A lone methionine sits among the hydrophobic strand residues of this site, with helices and glycine-rich loops nearby. The target was a P-II family nitrogen regulatory protein from Peptococcus, and the starting design was a 68-residue minibinder.

Target: MACQFNLNVVFLDPKDDKRALLAAAEVGISGATVLYGLGTNASKLLNMLGIDQLRKEIMLLVAHESLSEPFHKELHKALELNKHGHGLAITMPLVRVLGLNELTGECWKGAGSMEHELITIIVDNGRADDIIAAARKGGARGATTLHGHGTASDKAAKFFNLEIEPEKEVILIVAAADEAEKIISAVRAVHEFEGPNSGVLFSVDVSKVTGLFKPT

Starting binder: EKIKVKNGNVEVEVEILGDDDDDLDDEDEEFLKIFGKLIAEAIKNNFPDTKEKIRIRLTIIIPSDDDD

The two are predicted to dock like this:
């Protein structure tokens, strides 16, 4: 199956989380993962890199590529992104996705001329150690772990006023393109992506990452 | 037009392309720098044994028909 999905990355004021999620819901994006440097389970790495000094958070949304432009328009409307200092959004094409509710199975664009890919794995808190160990058996030499929480834009979840935002671990692995399949196969041997809310794995081509910038 | 982020042997260059890259304010540039640092840290963690410099380019395109 051809991969027609994007990663949308939004840098925003934490007070705007609900507005951004409503914008996502309006265009059909089902959920997001929020990373930030403040709070009980904040990502210490992001704080070392300076995100807490900006008092912002990072929202990650994987969605079909056709939804990115409507999402940017809805964000612009909801968050007034054309005003100085209130945030920005970037959209990047994905070369691989599995575990997404909107996708049966997986999609992959093939290696092509890709030299390296950044593999991102988003799972429930507590799963990262097993996944990293499996990835190392598959050939990964290391991993970077961030903390966040998942949020649902699903209208049914919002109707029932579900306040539980499950804590997530976000695992970043950079691999040579010819080693990525072994790493991913090893991860799939210890973690099932085939159920609802089981997690998601996606990747970008690190050699040719091109983002669409939407200025504030 | 270019923001360079170095972490040991890893360099991530955020290249901004388009007709008017002066639209980025200081806060926007800090966001892009943090993004580049995250990518650089991930690369460093996955290639700890290499002594050669690793250079990755992240290209950000400012659309020519974007509203001012």
């Amino acid at each position: 199956m051809a991969c027609q999905f994007n990663l949308n990355v939004v840098f925003l004021d934490p007070k705007d989380d609900k507005r951004a999620l409503l914008a996502a819901a309006e265009v059909g994006i089902s959920g997001a993962t929020v990373l930030y440097g403040l709070g009980t389970n904040a990502s210490k790495l992001l704080n070392m890199l300076g995100i807490d000094q900006l008092r912002k958070e990072i929202m990650l949304l994987v969605a079909h590529e056709s939804l990115s432009e409507p999402f940017h328009k809805e964000l612009h409307k909801a968050l007034e992104l054309n005003k100085h200092g209130h945030g920005l959004a970037i959209t990047m094409p994905l070369v691989r996705v599995l575990g997404l509710n909107e996708l049966t199975g997986e999609c992959w664009k093939g290696a092509g001329s890709m030299e390296h890919e950044l593999i991102t794995i988003i799972v429930d808190n507590g799963r990262a150690d097993d996944i990293i160990a499996a990835a190392r058996k598959g050939g990964a030499r290391g991993a970077t772990t961030l903390h966040g929480h998942g949020t649902a834009s699903d209208k049914a979840a919002k109707f029932f006023n579900l306040e539980i935002e499950p804590e997530k671990e976000v695992i970043l692995i950079v691999a040579a393109a010819d080693e990525a399949e072994k790493i991913i196969s090893a991860v799939r041997a210890v973690h099932e992506f085939e159920g609802p809310n089981s997690g998601v794995l996606f990747s970008v081509d690190v050699s040719k990452v091109t983002g669409l910038f939407k200025p504030t | 037009e270019k923001i360079k982020v170095k972490n040991g042997n890893v360099e991530v260059e955020v290249e901004i392309l388009g007709d008017d890259d002066d639209d980025l304010d200081d806060e926007d540039e800090e966001f892009l720098k943090i993004f580049g640092k995250l990518i650089a840290e991930a690369i460093k963690n996955n290639f700890p044994d290499t002594k050669e410099k690793i250079r990755i380019r992240l290209t950000i395109i400012i659309p020519s028909d974007d509203d001012d």

All structures were modelled, and the effect of each substitution was computed rather than measured. Substitutions refer to the binder, and each design was compared with its parent, the best sequence up to that point.

## Design 1: I60V

I60 lay in the binder's third strand, with no contacts to assign because the starting model had no reliable pose. With I60V, predicted binding was improved, and this became the parent. V60 packed against target I90 and M92. Valine suits a hydrophobic strand surface, but the contacts did not explain why isoleucine had fared worse.

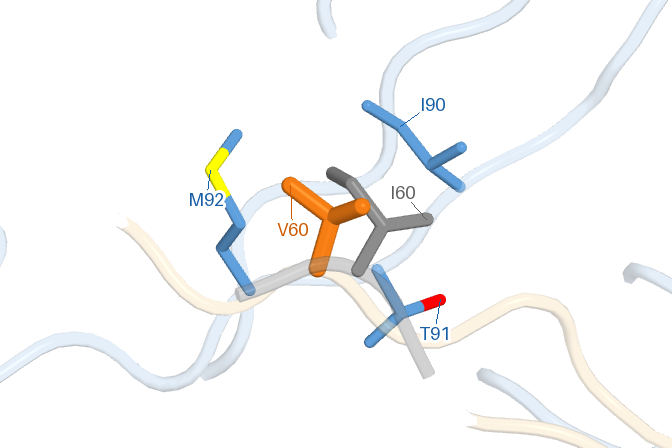
I60V near target I90, T91 and M92, with the old binder overlaid on the new pose, the old side chain gray, the new orange and the target blue. These views use one predicted model apiece and draw its polar contacts as dashes; the description keeps to bonds found in a majority of the models.

## Design 2: R55V/P63Y

Binder R55 had no persistent contact, while P63 packed against target H72 and made a backbone hydrogen bond to it. The pair scored above the parent and was kept. V55 just grazed target K208 and V209. Y63 lay against S68, E69 and H72 of a target helix, with backbone hydrogen bonds to H72 and H76, and binder I62 picked up target I90. The broader helix contact probably helped, though the substitutions were not separated here.

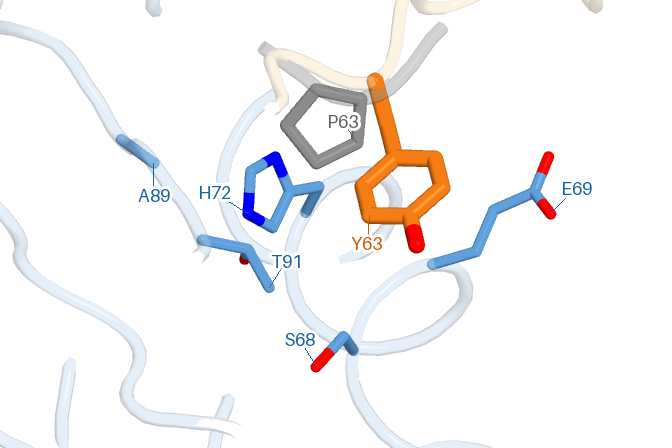
P63Y with target S68, E69, H72, A89 and T91.

## Design 3: K6R

K6, in the binder's first strand, had no lasting contact with the target. Predicted binding was unchanged, and the parent stayed. Arginine kept the charge and likewise found no partner.

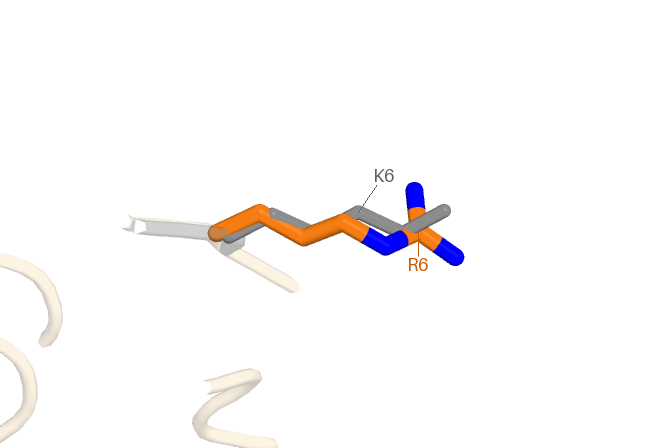
K6R, with no target residue close enough to draw.

## Design 4: R57L

R57, in the third strand, only brushed target V206 and S207. The substitution scored level with the parent and was dropped. L57 made a backbone hydrogen bond with target S207, which requires no particular side chain. Elsewhere, binder F35 and A42 gained packing on target V9 and L172, while binder N46 lost its bond to the G142 backbone.

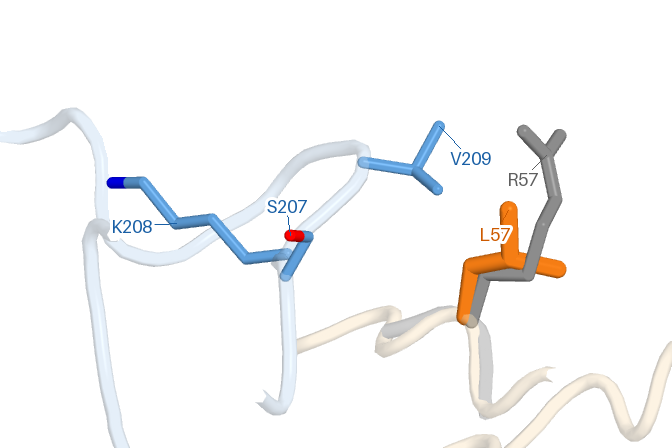
R57L beside target S207, K208 and V209.

## Design 5: V60F

V60 rested on target I90 and M92. The calculation had no preference for phenylalanine, so valine remained. F60 covered the same residues; binder F35 and A42 again gained packing, but L58 lost target M92. Room for a ring argued against simple crowding as the trouble with isoleucine.

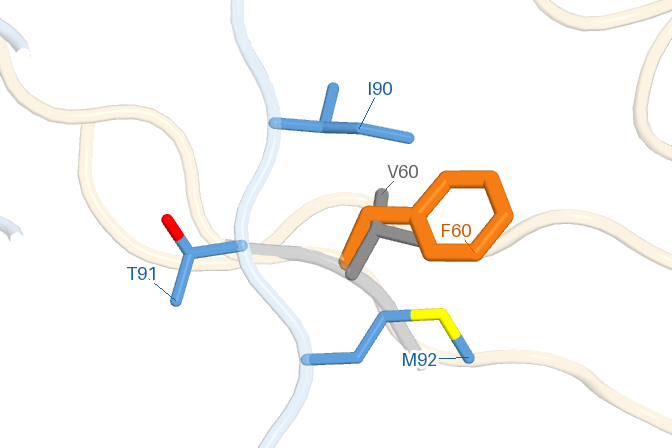
V60F against target I90, T91 and M92.

## Design 6: F31Y/K37R/K53P

In the binder's helix, F31 packed against target F11, L54, K56 and L88, and K37 against L49. The loop residue K53 skimmed target T210 and G211. Together the substitutions were predicted to stabilize the complex, and all were carried forward. Y31 added target G87 to the ring's contacts, R37 added a hydrogen bond to the L49 backbone, and P53 remained peripheral. Extra reach or a stiffer loop could have helped, but no substitution could be credited alone.

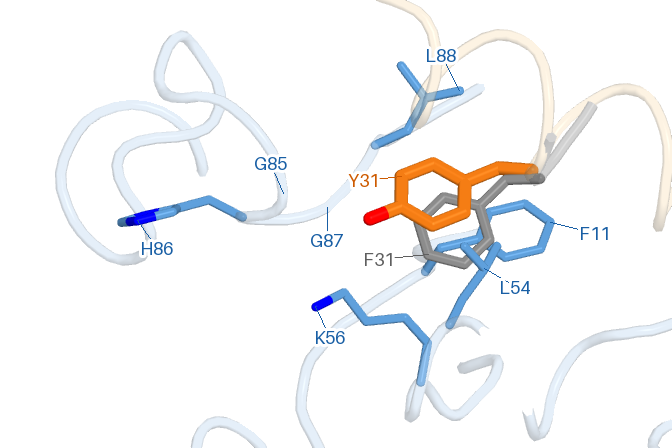
F31Y among target F11, L54, K56, G85, H86, G87 and L88.

## Design 7: E29I

E29 was in the binder's helix but made no consistent target contact. This design scored alongside the parent and was set aside. Isoleucine made none either, so the added hydrophobic surface apparently had nothing to cover.

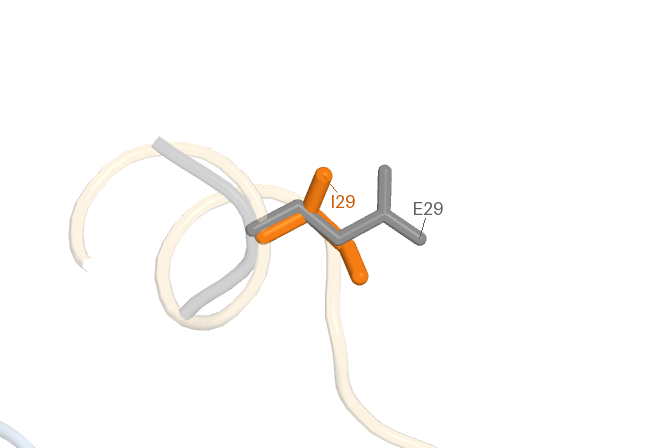
E29I, with no target residue within drawing range.

## Design 8: E27K/A42Q

Binder E27 lightly touched target L54, H84 and G85, and A42 was in marginal contact with T144, L172 and V174. Predicted binding was reduced, and neither substitution was kept. K27 packed on target G85. Q42 hydrogen-bonded to the backbones of G142, T144 and L172 and to the T144 side chain, and packed against A143 and L172 through V174. However, binder E41 lost target L45, and N46 lost I173. Glutamine may have wedged the helix outward, although the charge reversal could also have been responsible.

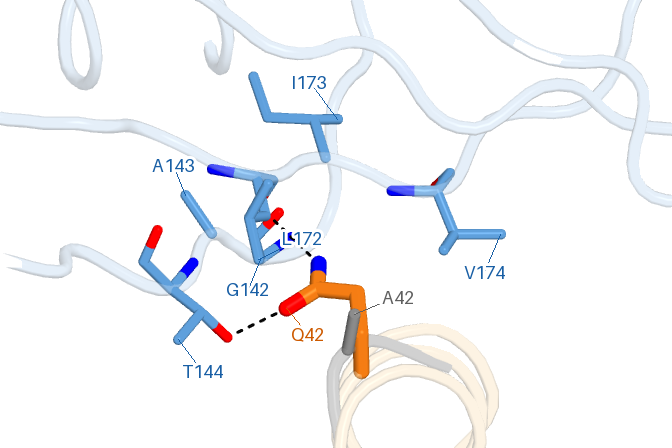
A42Q with target G142, A143, T144, L172, I173 and V174.

## Design 9: E30P/L38I/F47R

Binder E30 lay against target L54, L38 against L49, L146 and L172, and F47 against V174 and L212. The calculation disfavored the combination, leaving the parent in place. P30 still touched L54, but I38 gave up L146 and L172, contacting L46 and L49. R47 traded hydrophobic packing for a salt bridge to target E179, close to the like charge of R141. Binder L32 and I34 also lost packing, despite some gains elsewhere. Weaker hydrophobic contact, repulsion and a proline in the helix were all plausible causes.

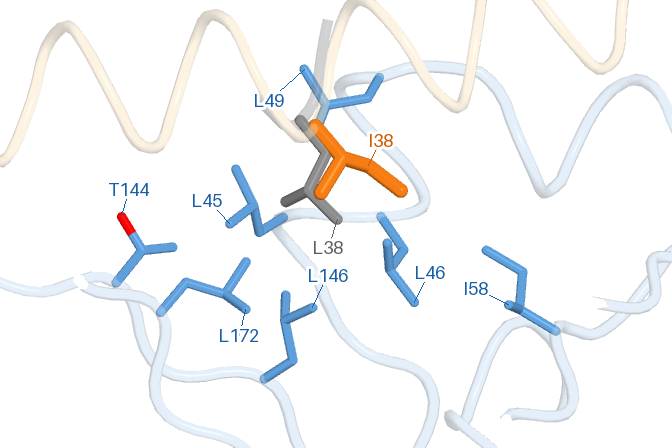
L38I among target L45, L46, L49, I58, T144, L146 and L172.

## Design 10: E30Y/A42W/Y63R

In the parent, E30 touched target L54, A42 sat near T144, L172 and V174, and Y63 lay along the helix bearing H72. This design scored far below the parent and was discarded. No reliable pose remained to interpret. Tryptophan may have been too bulky at 42, or the tyrosine at 63 may have been missed.

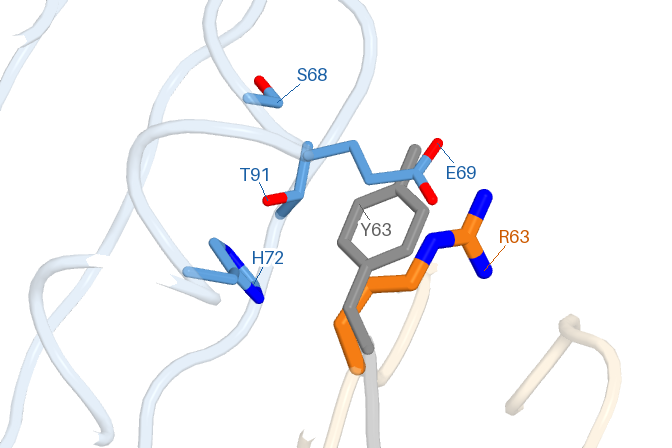
Y63R with target S68, E69, H72 and T91.

## Design 11: Y63N

Y63 packed against target S68, E69 and H72, with backbone hydrogen bonds to H72 and H76. Asparagine was predicted to destabilize the complex, so tyrosine stayed. N63 retained the H72 packing and the H76 bond but lost the rest, while binder I62 gained target L88. This single substitution suggested that the ring's coverage of the helix mattered, consistent with design 2.

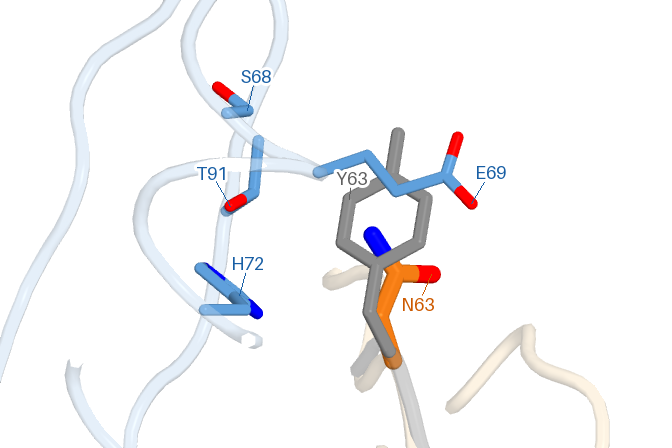
Y63N beside target S68, E69, H72 and T91.

## Design 12: N46S

N46, near the end of the binder's helix, hydrogen-bonded to the backbones of target G142 and V174 and packed against both and I173. The calculation favored serine, giving a new parent. S46 kept only the V174 bond and packing, while binder P48 settled against target R141. The smaller side chain perhaps let the following loop sit closer.

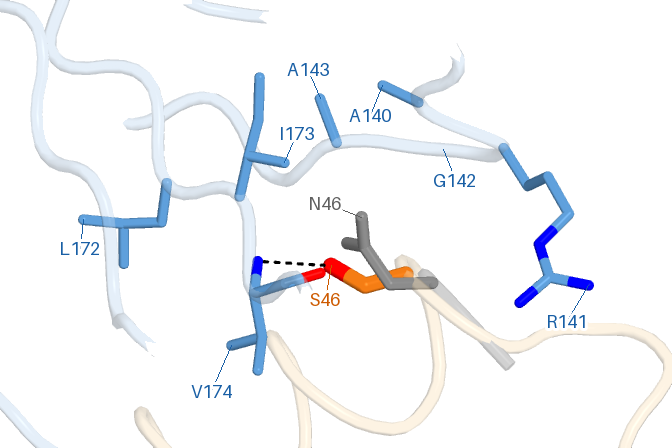
N46S with target A140 through A143 and L172 through V174.

## Design 13: R37F/D67K

Binder R37 packed on target L49 and bonded to its backbone, and D67 formed a salt bridge with target K73. The pair left predicted binding unchanged and was not retained. F37 kept only the packing, K67 had no stable partner, and binder E30, I34 and L38 lost some contacts. Neither polar interaction appeared essential, unless the substitutions offset each other.

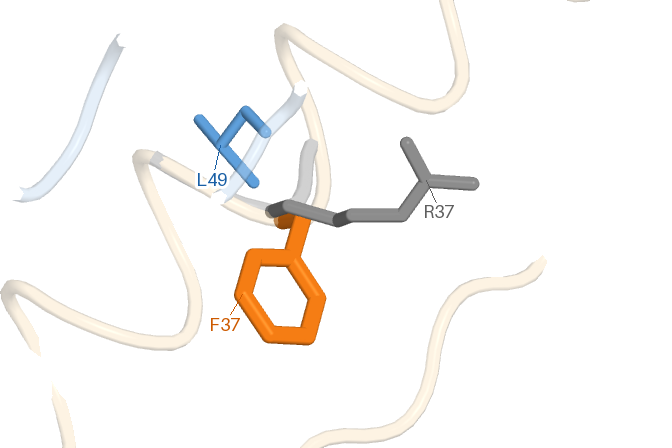
R37F next to target L49.

## Design 14: N45D

Binder N45 hydrogen-bonded to target T144. Aspartate scored about the same, and asparagine stayed. D45 preserved the bond, presumably because either side chain can accept one from threonine.

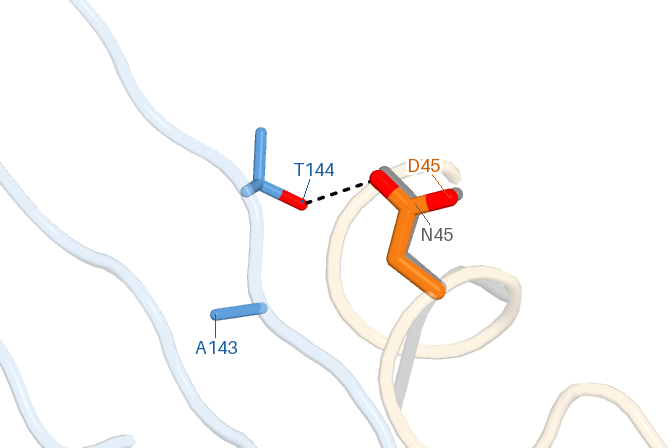
N45D beside target A143 and T144.

## Design 15: L58V

L58, in the third strand, packed against target M92. Valine was neutral in the calculation and was not adopted. V58 contacted target V206 instead, and binder F35 lost V9 and F11. The new packing may have compensated, though the contacts did not fully explain the tolerance.

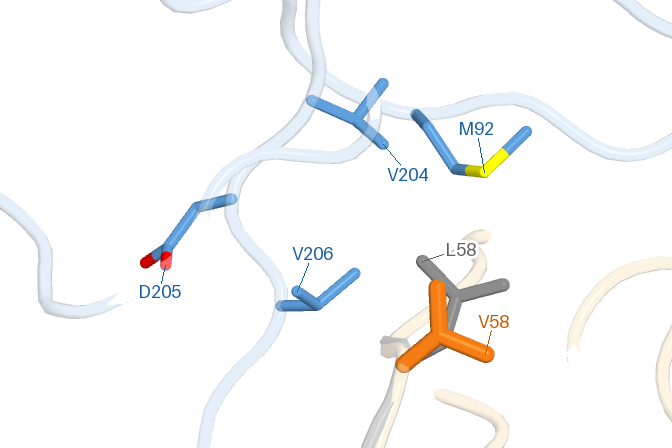
L58V with target M92, V204, D205 and V206.

## Design 16: T59P

Binder T59 made glancing contact with target T91 and M92. Predicted binding was unchanged, so the parent stood. P59 only grazed M92. Proline usually disrupts a strand, so perhaps this backbone amide was not needed for pairing.

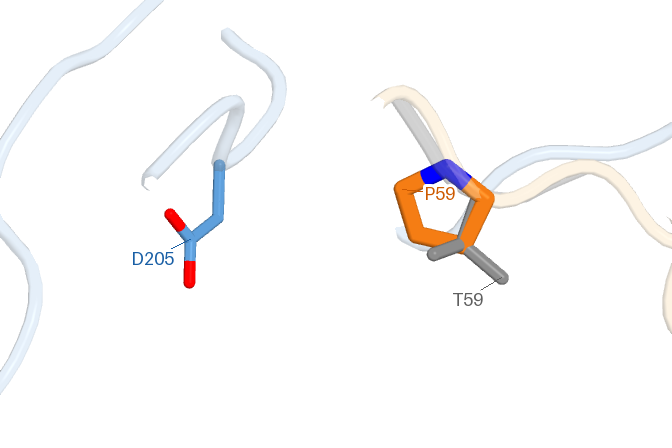
T59P near target D205.

## What the predictions favored

Design 12 was the best overall, carrying F31Y/K37R/N46S/K53P/R55V/I60V/P63Y. It scored far above the start and had a confidently modelled interface.

Final binder: EKIKVKNGNVEVEVEILGDDDDDLDDEDEEYLKIFGRLIAEAIKNSFPDTKEPIVIRLTVIIYSDDDD

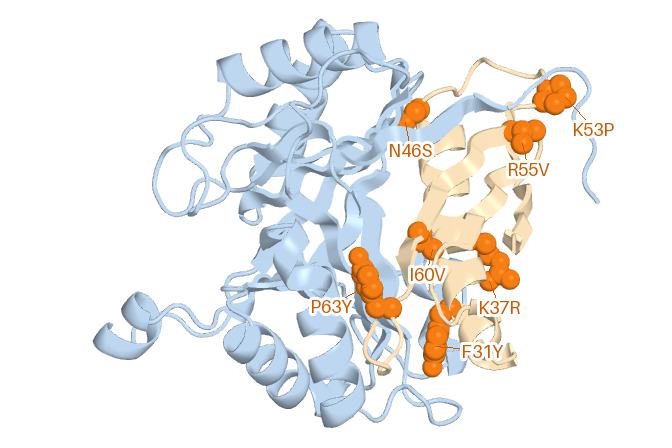
The final complex, with the target pale blue, the binder pale orange and side chains differing from the start as orange spheres.

The predictions favored a hydrophobic helix face beside a pairing strand. On the helix, binder Y31, L32, I34, F35 and L38 covered target V9, F11, L49, L54, L88, I90, M92, L146 and L172. On the strand, binder V55, R57 and I61 made backbone hydrogen bonds with target V209, S207 and T91, while positions 58 and 60 accepted more than one hydrophobic side chain near target M92.

At the edges, the calculation preferred tyrosine to asparagine at binder position 63, against the target's H72 helix, and serine to asparagine at 46, against V174. Position 45 took either hydrogen-bond acceptor tried for target T144, and changes at the noncontacting positions 6 and 29 brought no predicted gain.

The changes to avoid, on the less certain evidence of combined substitutions, were a large residue at 42, proline at 30, a shift from leucine at 38, and a positive charge at 47 near target R141. Extra hydrogen bonds alone did not ensure better predicted binding.